# Exploring side-chain swaps in a nanobody against a DUF317 protein

The target is a DUF317 domain-containing protein from Actinomycetes, and the sequence used here may be a single domain of it.

Target sequence: MDRRELFTLLRGSGVAESELWIEGVHEPRTSPTEFLFLRKGENGWDTGVAERGVWHVITSSPDEDTACARLLRLAQP

Starting nanobody: EVQLLESGGGEVQPGGSLRLSCAASGFTVDSARMSWYRQAPGKQREWVSTISYLGNTKYAESVKGRFTISRDNAKNTLYLQMSSLRAEDTAVYYCAKALFPVSFENFSESRYAYWGQGTLVTVKP

Numbering is sequential along each chain and follows no antibody scheme. The site on the target spans strands (including E34, L36, V49, E51 and I58), helices (S13, L74 and A75) and loops (including G14, E19, R52 and P77).

Every structure and every effect on binding described here is computed, not measured. Each round makes one swap in the best nanobody so far, the incumbent, and compares the variant with it.

## Round 1: L99K

The nanobody's L99, in CDR3, becomes lysine. The starting design cannot be placed reliably on the target, so the leucine has no contacts to describe.

The variant ranks higher and becomes the incumbent. K99 only grazes target A75, Q76 and P77. A flexible, charged side chain may suit the interface rim better than a hydrophobic one, though such light contacts explain little.

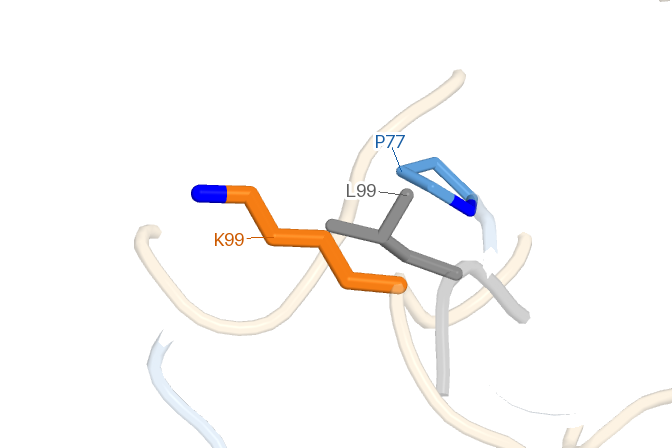
L99K beside target P77, with the old side chain in gray, the new one in orange and the target in blue. These views use one predicted model apiece and draw its polar contacts as dashes; the discussion ignores those that don't recur across predictions.

## Round 2: R111K

In CDR3, R111 hydrogen-bonds to the backbone of target G14 and forms a salt bridge with target E19. Lysine offers the same charge on a different head group.

Predicted binding is weaker, and the incumbent stays. The variant has no dependable pose. Arginine's broad guanidinium group can probably reach both partners in a way that a single amine cannot.

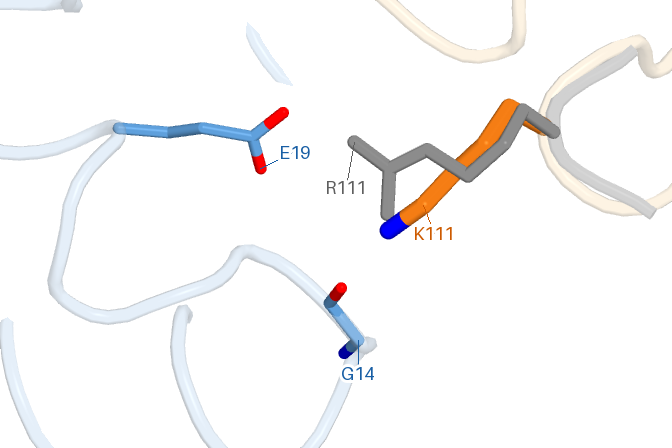
R111K laid onto the earlier design's pose, with target G14 and E19.

## Round 3: F104G

F104 in CDR3 rests against target S18, E19, P32 and T33 and makes a backbone hydrogen bond to E19. Glycine removes its side chain altogether.

This swap is predicted to stabilize the complex greatly, and it joins K99 in the incumbent. G104 makes a backbone hydrogen bond to target E34, while the nanobody's K58 loses its salt bridge to that glutamate. Shedding the ring may let the loop settle into a better shape: a side chain can touch the target extensively and still fit poorly.

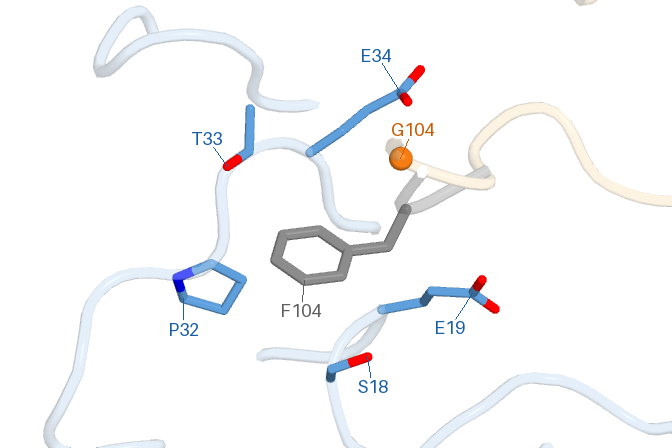
F104G with target S18, E19, P32, T33 and E34.

## Round 4: Y53I

The ring of Y53, in CDR2, lies against target V49 and I58. Isoleucine is also hydrophobic, but shorter and branched.

The variant ranks far lower and is dropped. I53 makes no lasting contact. Elsewhere in the nanobody, K58 regains its salt bridge to target E34, P101 and V102 reach target V49, and V102 leaves target L36. The added contacts apparently cannot make up for a ring long enough to cover this patch.

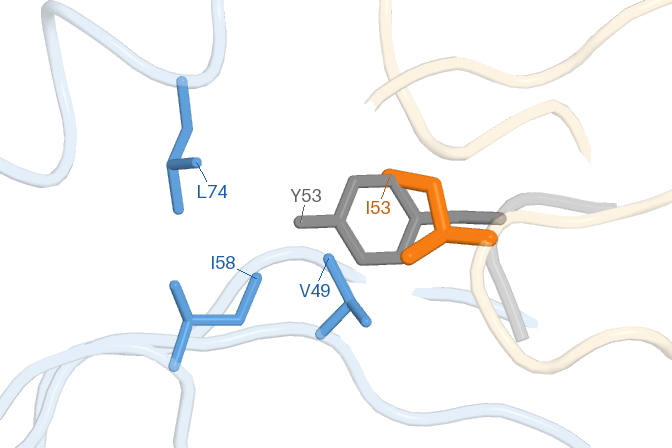
Y53I with target V49, I58 and L74.

## Round 5: R111S

Serine, small and neutral, replaces the CDR3 arginine that links the backbone of target G14 with target E19.

The swap is expected to hurt badly, so R111 remains. S111 has no steady hold on the target, and the nanobody's F100 also loses contact with target G14. Together with the lysine result, this suggests that the position depends on arginine's reach and hydrogen-bonding geometry.

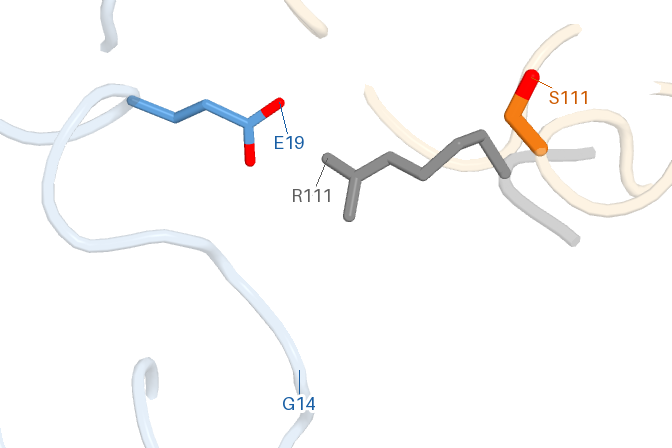
R111S with target G14 and E19.

## Round 6: A113F

A113 in CDR3 just brushes target P77. Phenylalanine adds a large aromatic ring there.

The change is computed to be highly unfavorable, and alanine is kept. The nanobody adopts a different pose, in which F113 finds no consistent partner on the target. The ring may be hard to accommodate in the earlier arrangement.

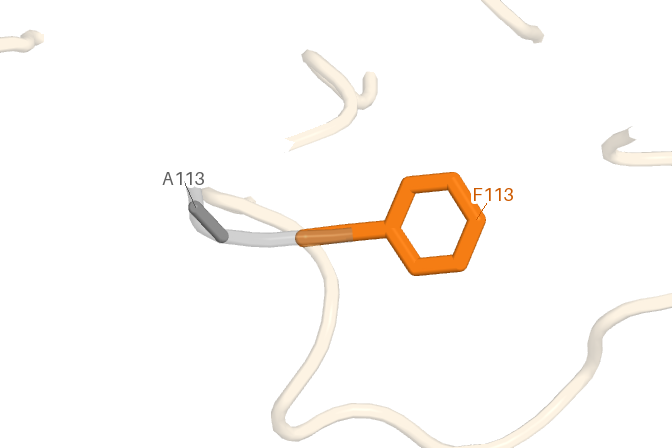
A113F, with the old binder laid onto the new pose.

## Round 7: S52H

The hydroxyl of S52, in CDR2, hydrogen-bonds to target E51. Histidine can also donate a hydrogen bond, from a bulkier side chain.

Predicted binding is much weaker, leaving the incumbent in place. No reliable pose emerges, so the new contacts are unknown. One plausible reading is that the space beside the glutamate suits only a small residue.

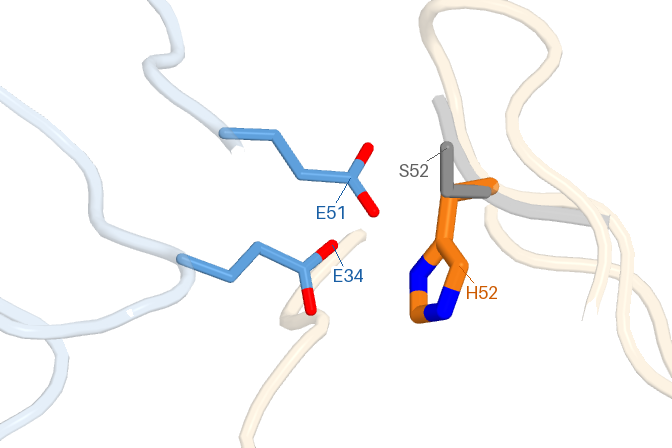
S52H laid onto the earlier design's pose, with target E34 and E51.

## Round 8: L54Q

L54 in CDR2 nestles against target V49, E51 and H56. Glutamine is similar in size but ends in a polar amide.

The swap is predicted to destabilize the complex severely and is discarded. The variant cannot be positioned with confidence. Leucine probably covers nonpolar parts of these strand residues, where an amide would give up water for little return.

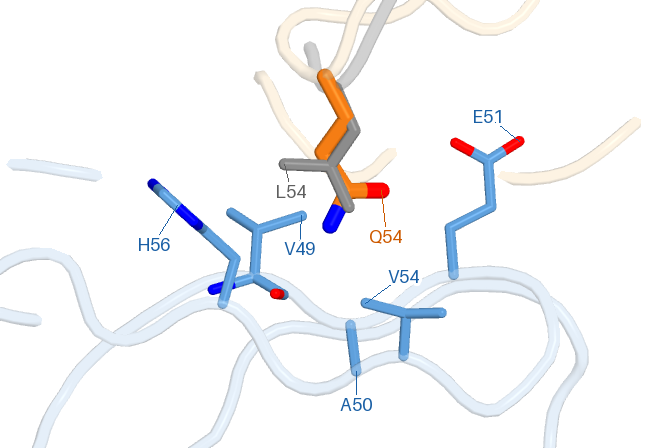
L54Q laid onto the earlier design's pose, with target V49, E51 and H56.

## Round 9: F100H

F100 in CDR3 sits against target G14, V15 and A75. Histidine keeps a flat ring and adds polar nitrogens.

The ranking is essentially unchanged, and the incumbent keeps F100. H100 still touches target V15 and hydrogen-bonds to the backbones of target S13 and A75. In CDR2, Y53 and L54 gain backbone hydrogen bonds to target E51, while N56 stops packing against it. The polar contacts gained seem roughly to offset the packing lost.

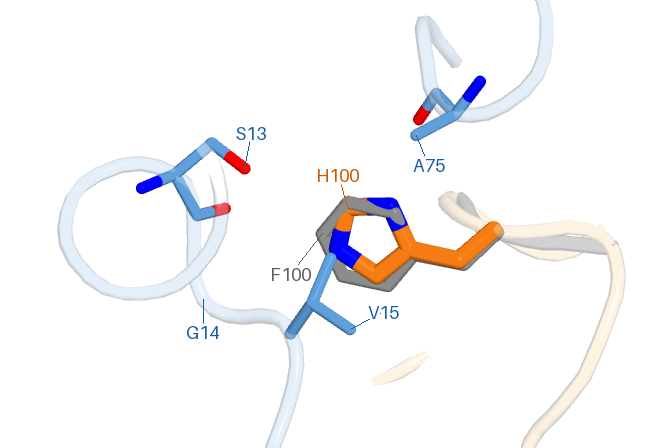
F100H with target S13, G14, V15 and A75.

## Round 10: P101A

P101 in CDR3 presses against target L36 and L74. Alanine removes the proline ring and frees the backbone.

This variant ranks well below the incumbent, a large drop, so proline stays. A101 only skims target E34, L36 and L74. Proline likely fills a hydrophobic spot between the leucines, and it may also hold the loop in shape.

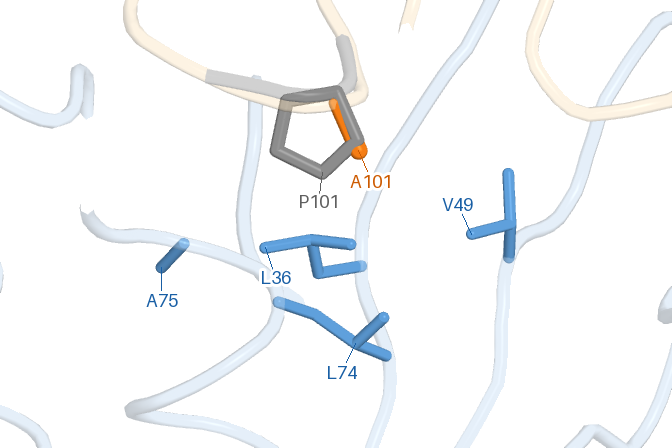
P101A with target L36, V49, L74 and A75.

## Round 11: N56Q

In CDR2, N56 hydrogen-bonds to target E51 and lies against both it and target R52. Glutamine carries the same amide one carbon farther out.

The extension is computed to be strongly unfavorable and is not kept. Q56 still touches target E51, but its hydrogen bond moves to R52. The shorter side chain appears better matched to the glutamate.

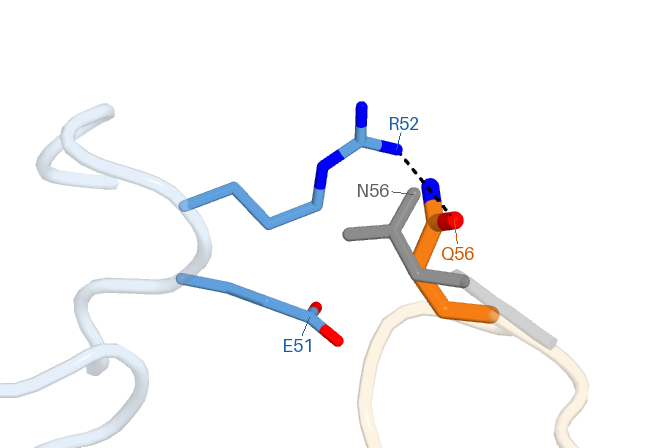
N56Q with target E51 and R52.

## Round 12: S52R

Arginine now replaces the CDR2 serine that hydrogen-bonds to target E51, placing a positive charge beside an acidic surface.

The variant ranks far lower, and S52 is retained. This is despite R52 of the nanobody packing against target E34 and forming salt bridges with target E34 and E51. Those contacts do not explain the drop. Since histidine also fares poorly here, excess bulk is a likely common cause.

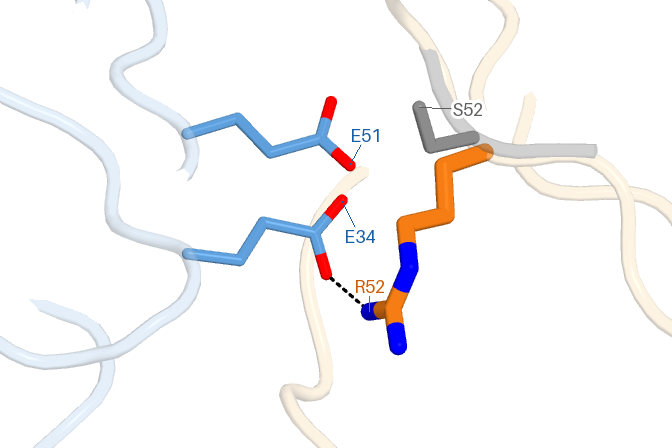
S52R with target E34 and E51.

## Round 13: V102I

V102 in CDR3 is tucked among target E19, E34, F35 and L36. Isoleucine enlarges it by one carbon.

Predicted binding weakens sharply, and the incumbent stands. I102 keeps those neighbors and adds target V49. The nanobody's P101 also reaches V49, and its K58 pairs with target E34. The contacts alone give no reason for the loss, although the extra carbon may strain a snug fit.

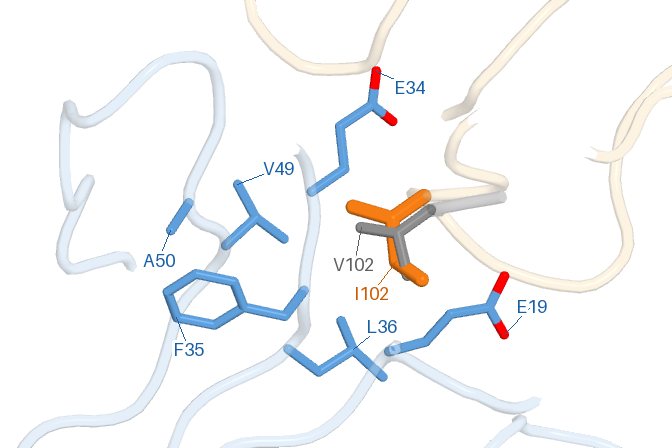
V102I with target E19, E34, F35, L36 and V49.

## Round 14: Y53F

Phenylalanine removes only the hydroxyl from the CDR2 tyrosine that covers target V49 and I58.

The swap is expected to hurt, and tyrosine stays. F53 touches the same residues, so the contacts leave the decline unexplained. The loss is smaller than with isoleucine, suggesting that the ring does much of the work and the hydroxyl adds something further.

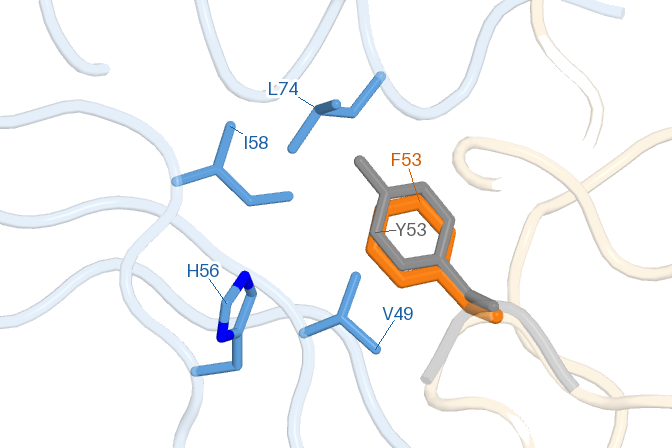
Y53F with target V49, H56, I58 and L74.

## Round 15: Y114R

Y114, at the end of CDR3, leans on target P77. Arginine trades its ring for a flexible, charged chain.

A large destabilization is predicted, so the swap is set aside. R114 makes no persistent contact with the target. Aromatic faces often stack well on proline, and losing that pairing is the probable cost.

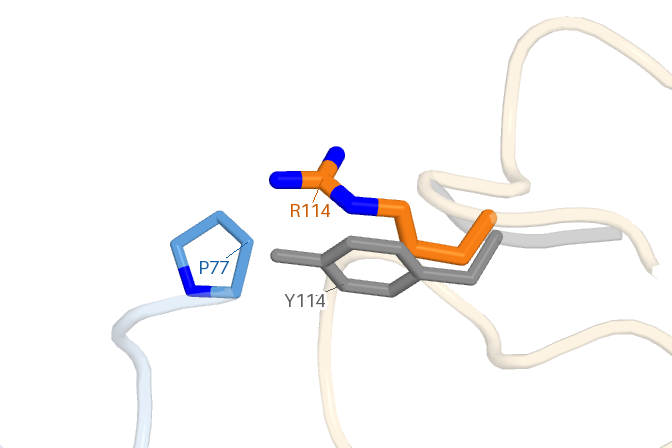
Y114R with target P77.

## Round 16: V102N

Asparagine puts a polar group of similar size in place of the CDR3 valine that contacts target E19, E34, F35 and L36.

The result is computed to be very unfavorable, and valine is kept. The variant lacks a trustworthy pose. Read alongside the isoleucine swap, this suggests that the position needs a side chain that is both nonpolar and compact.

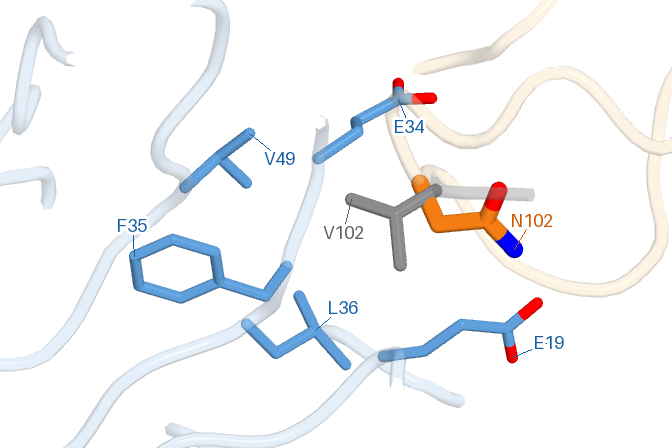
V102N laid onto the earlier design's pose, with target E19, E34, F35, L36 and V49.

## Round 17: S103G

S103 in CDR3 makes a backbone hydrogen bond to target E34. The swap places another glycine next to the nanobody's G104.

Predicted binding is stronger, and the variant becomes the incumbent. G103 makes only glancing contact with target E19 and E34, but its neighbors P101 and V102 now both pack against target V49. Greater backbone freedom may let this hydrophobic pair settle more comfortably. Contact with V49 cannot be the whole reason, because it also appears in lower-ranked variants.

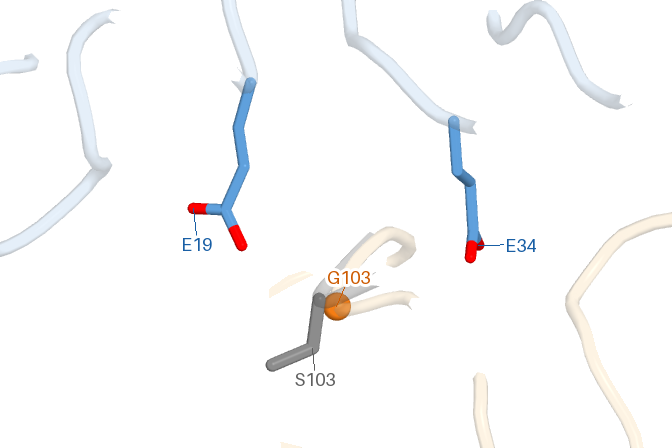
S103G with target E19 and E34.

## The resulting design

The best design of the series carries L99K, S103G and F104G, all in CDR3. It ranks far higher than the start, and its interface is predicted with confidence.

Final nanobody: EVQLLESGGGEVQPGGSLRLSCAASGFTVDSARMSWYRQAPGKQREWVSTISYLGNTKYAESVKGRFTISRDNAKNTLYLQMSSLRAEDTAVYYCAKAKFPVGGENFSESRYAYWGQGTLVTVKP

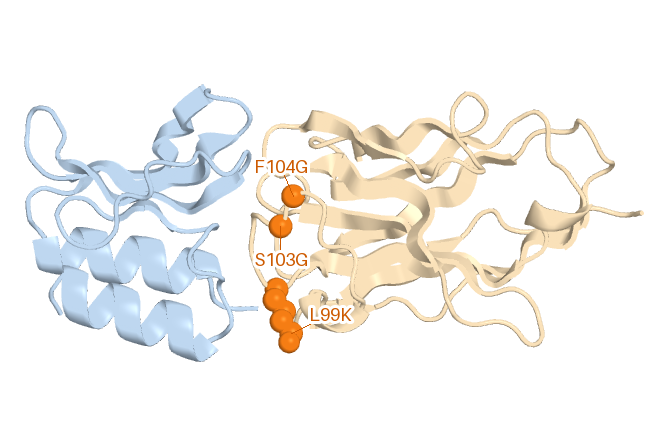
The whole final complex, with the target in pale blue, the nanobody in pale orange and the side chains that differ from the start as orange spheres.

## What this target wants from a binder

The predictions favor a CDR3 with a closely fitted hydrophobic stretch. P101 meets target L36, V49 and L74, while V102 sits among target E19, E34, F35, L36 and V49, where valine is preferred to both a larger and a polar replacement. Position 100 accepts phenylalanine or histidine about equally. Glycines are favored at 103 and 104, with the backbone of G104 bonding to target E34, and lysine is preferred to leucine at 99. Farther along the loop, arginine at 111 links target G14 and E19, and the aromatic Y114 covers target P77.

In CDR2, the predictions favor tyrosine at 53 over target V49 and I58, and a nonpolar leucine at 54 against target E51 and H56. On either side, the short polar S52 and N56 hydrogen-bond to target E51.

They disfavor extra bulk at nanobody positions 52, 56, 102 and 113, polar amides at 54 and 102, loss of the rings at 53, 101 and 114, and replacement of R111, even by lysine. At this site, a side chain of suitable size and shape appears to count for more than added contacts or salt bridges.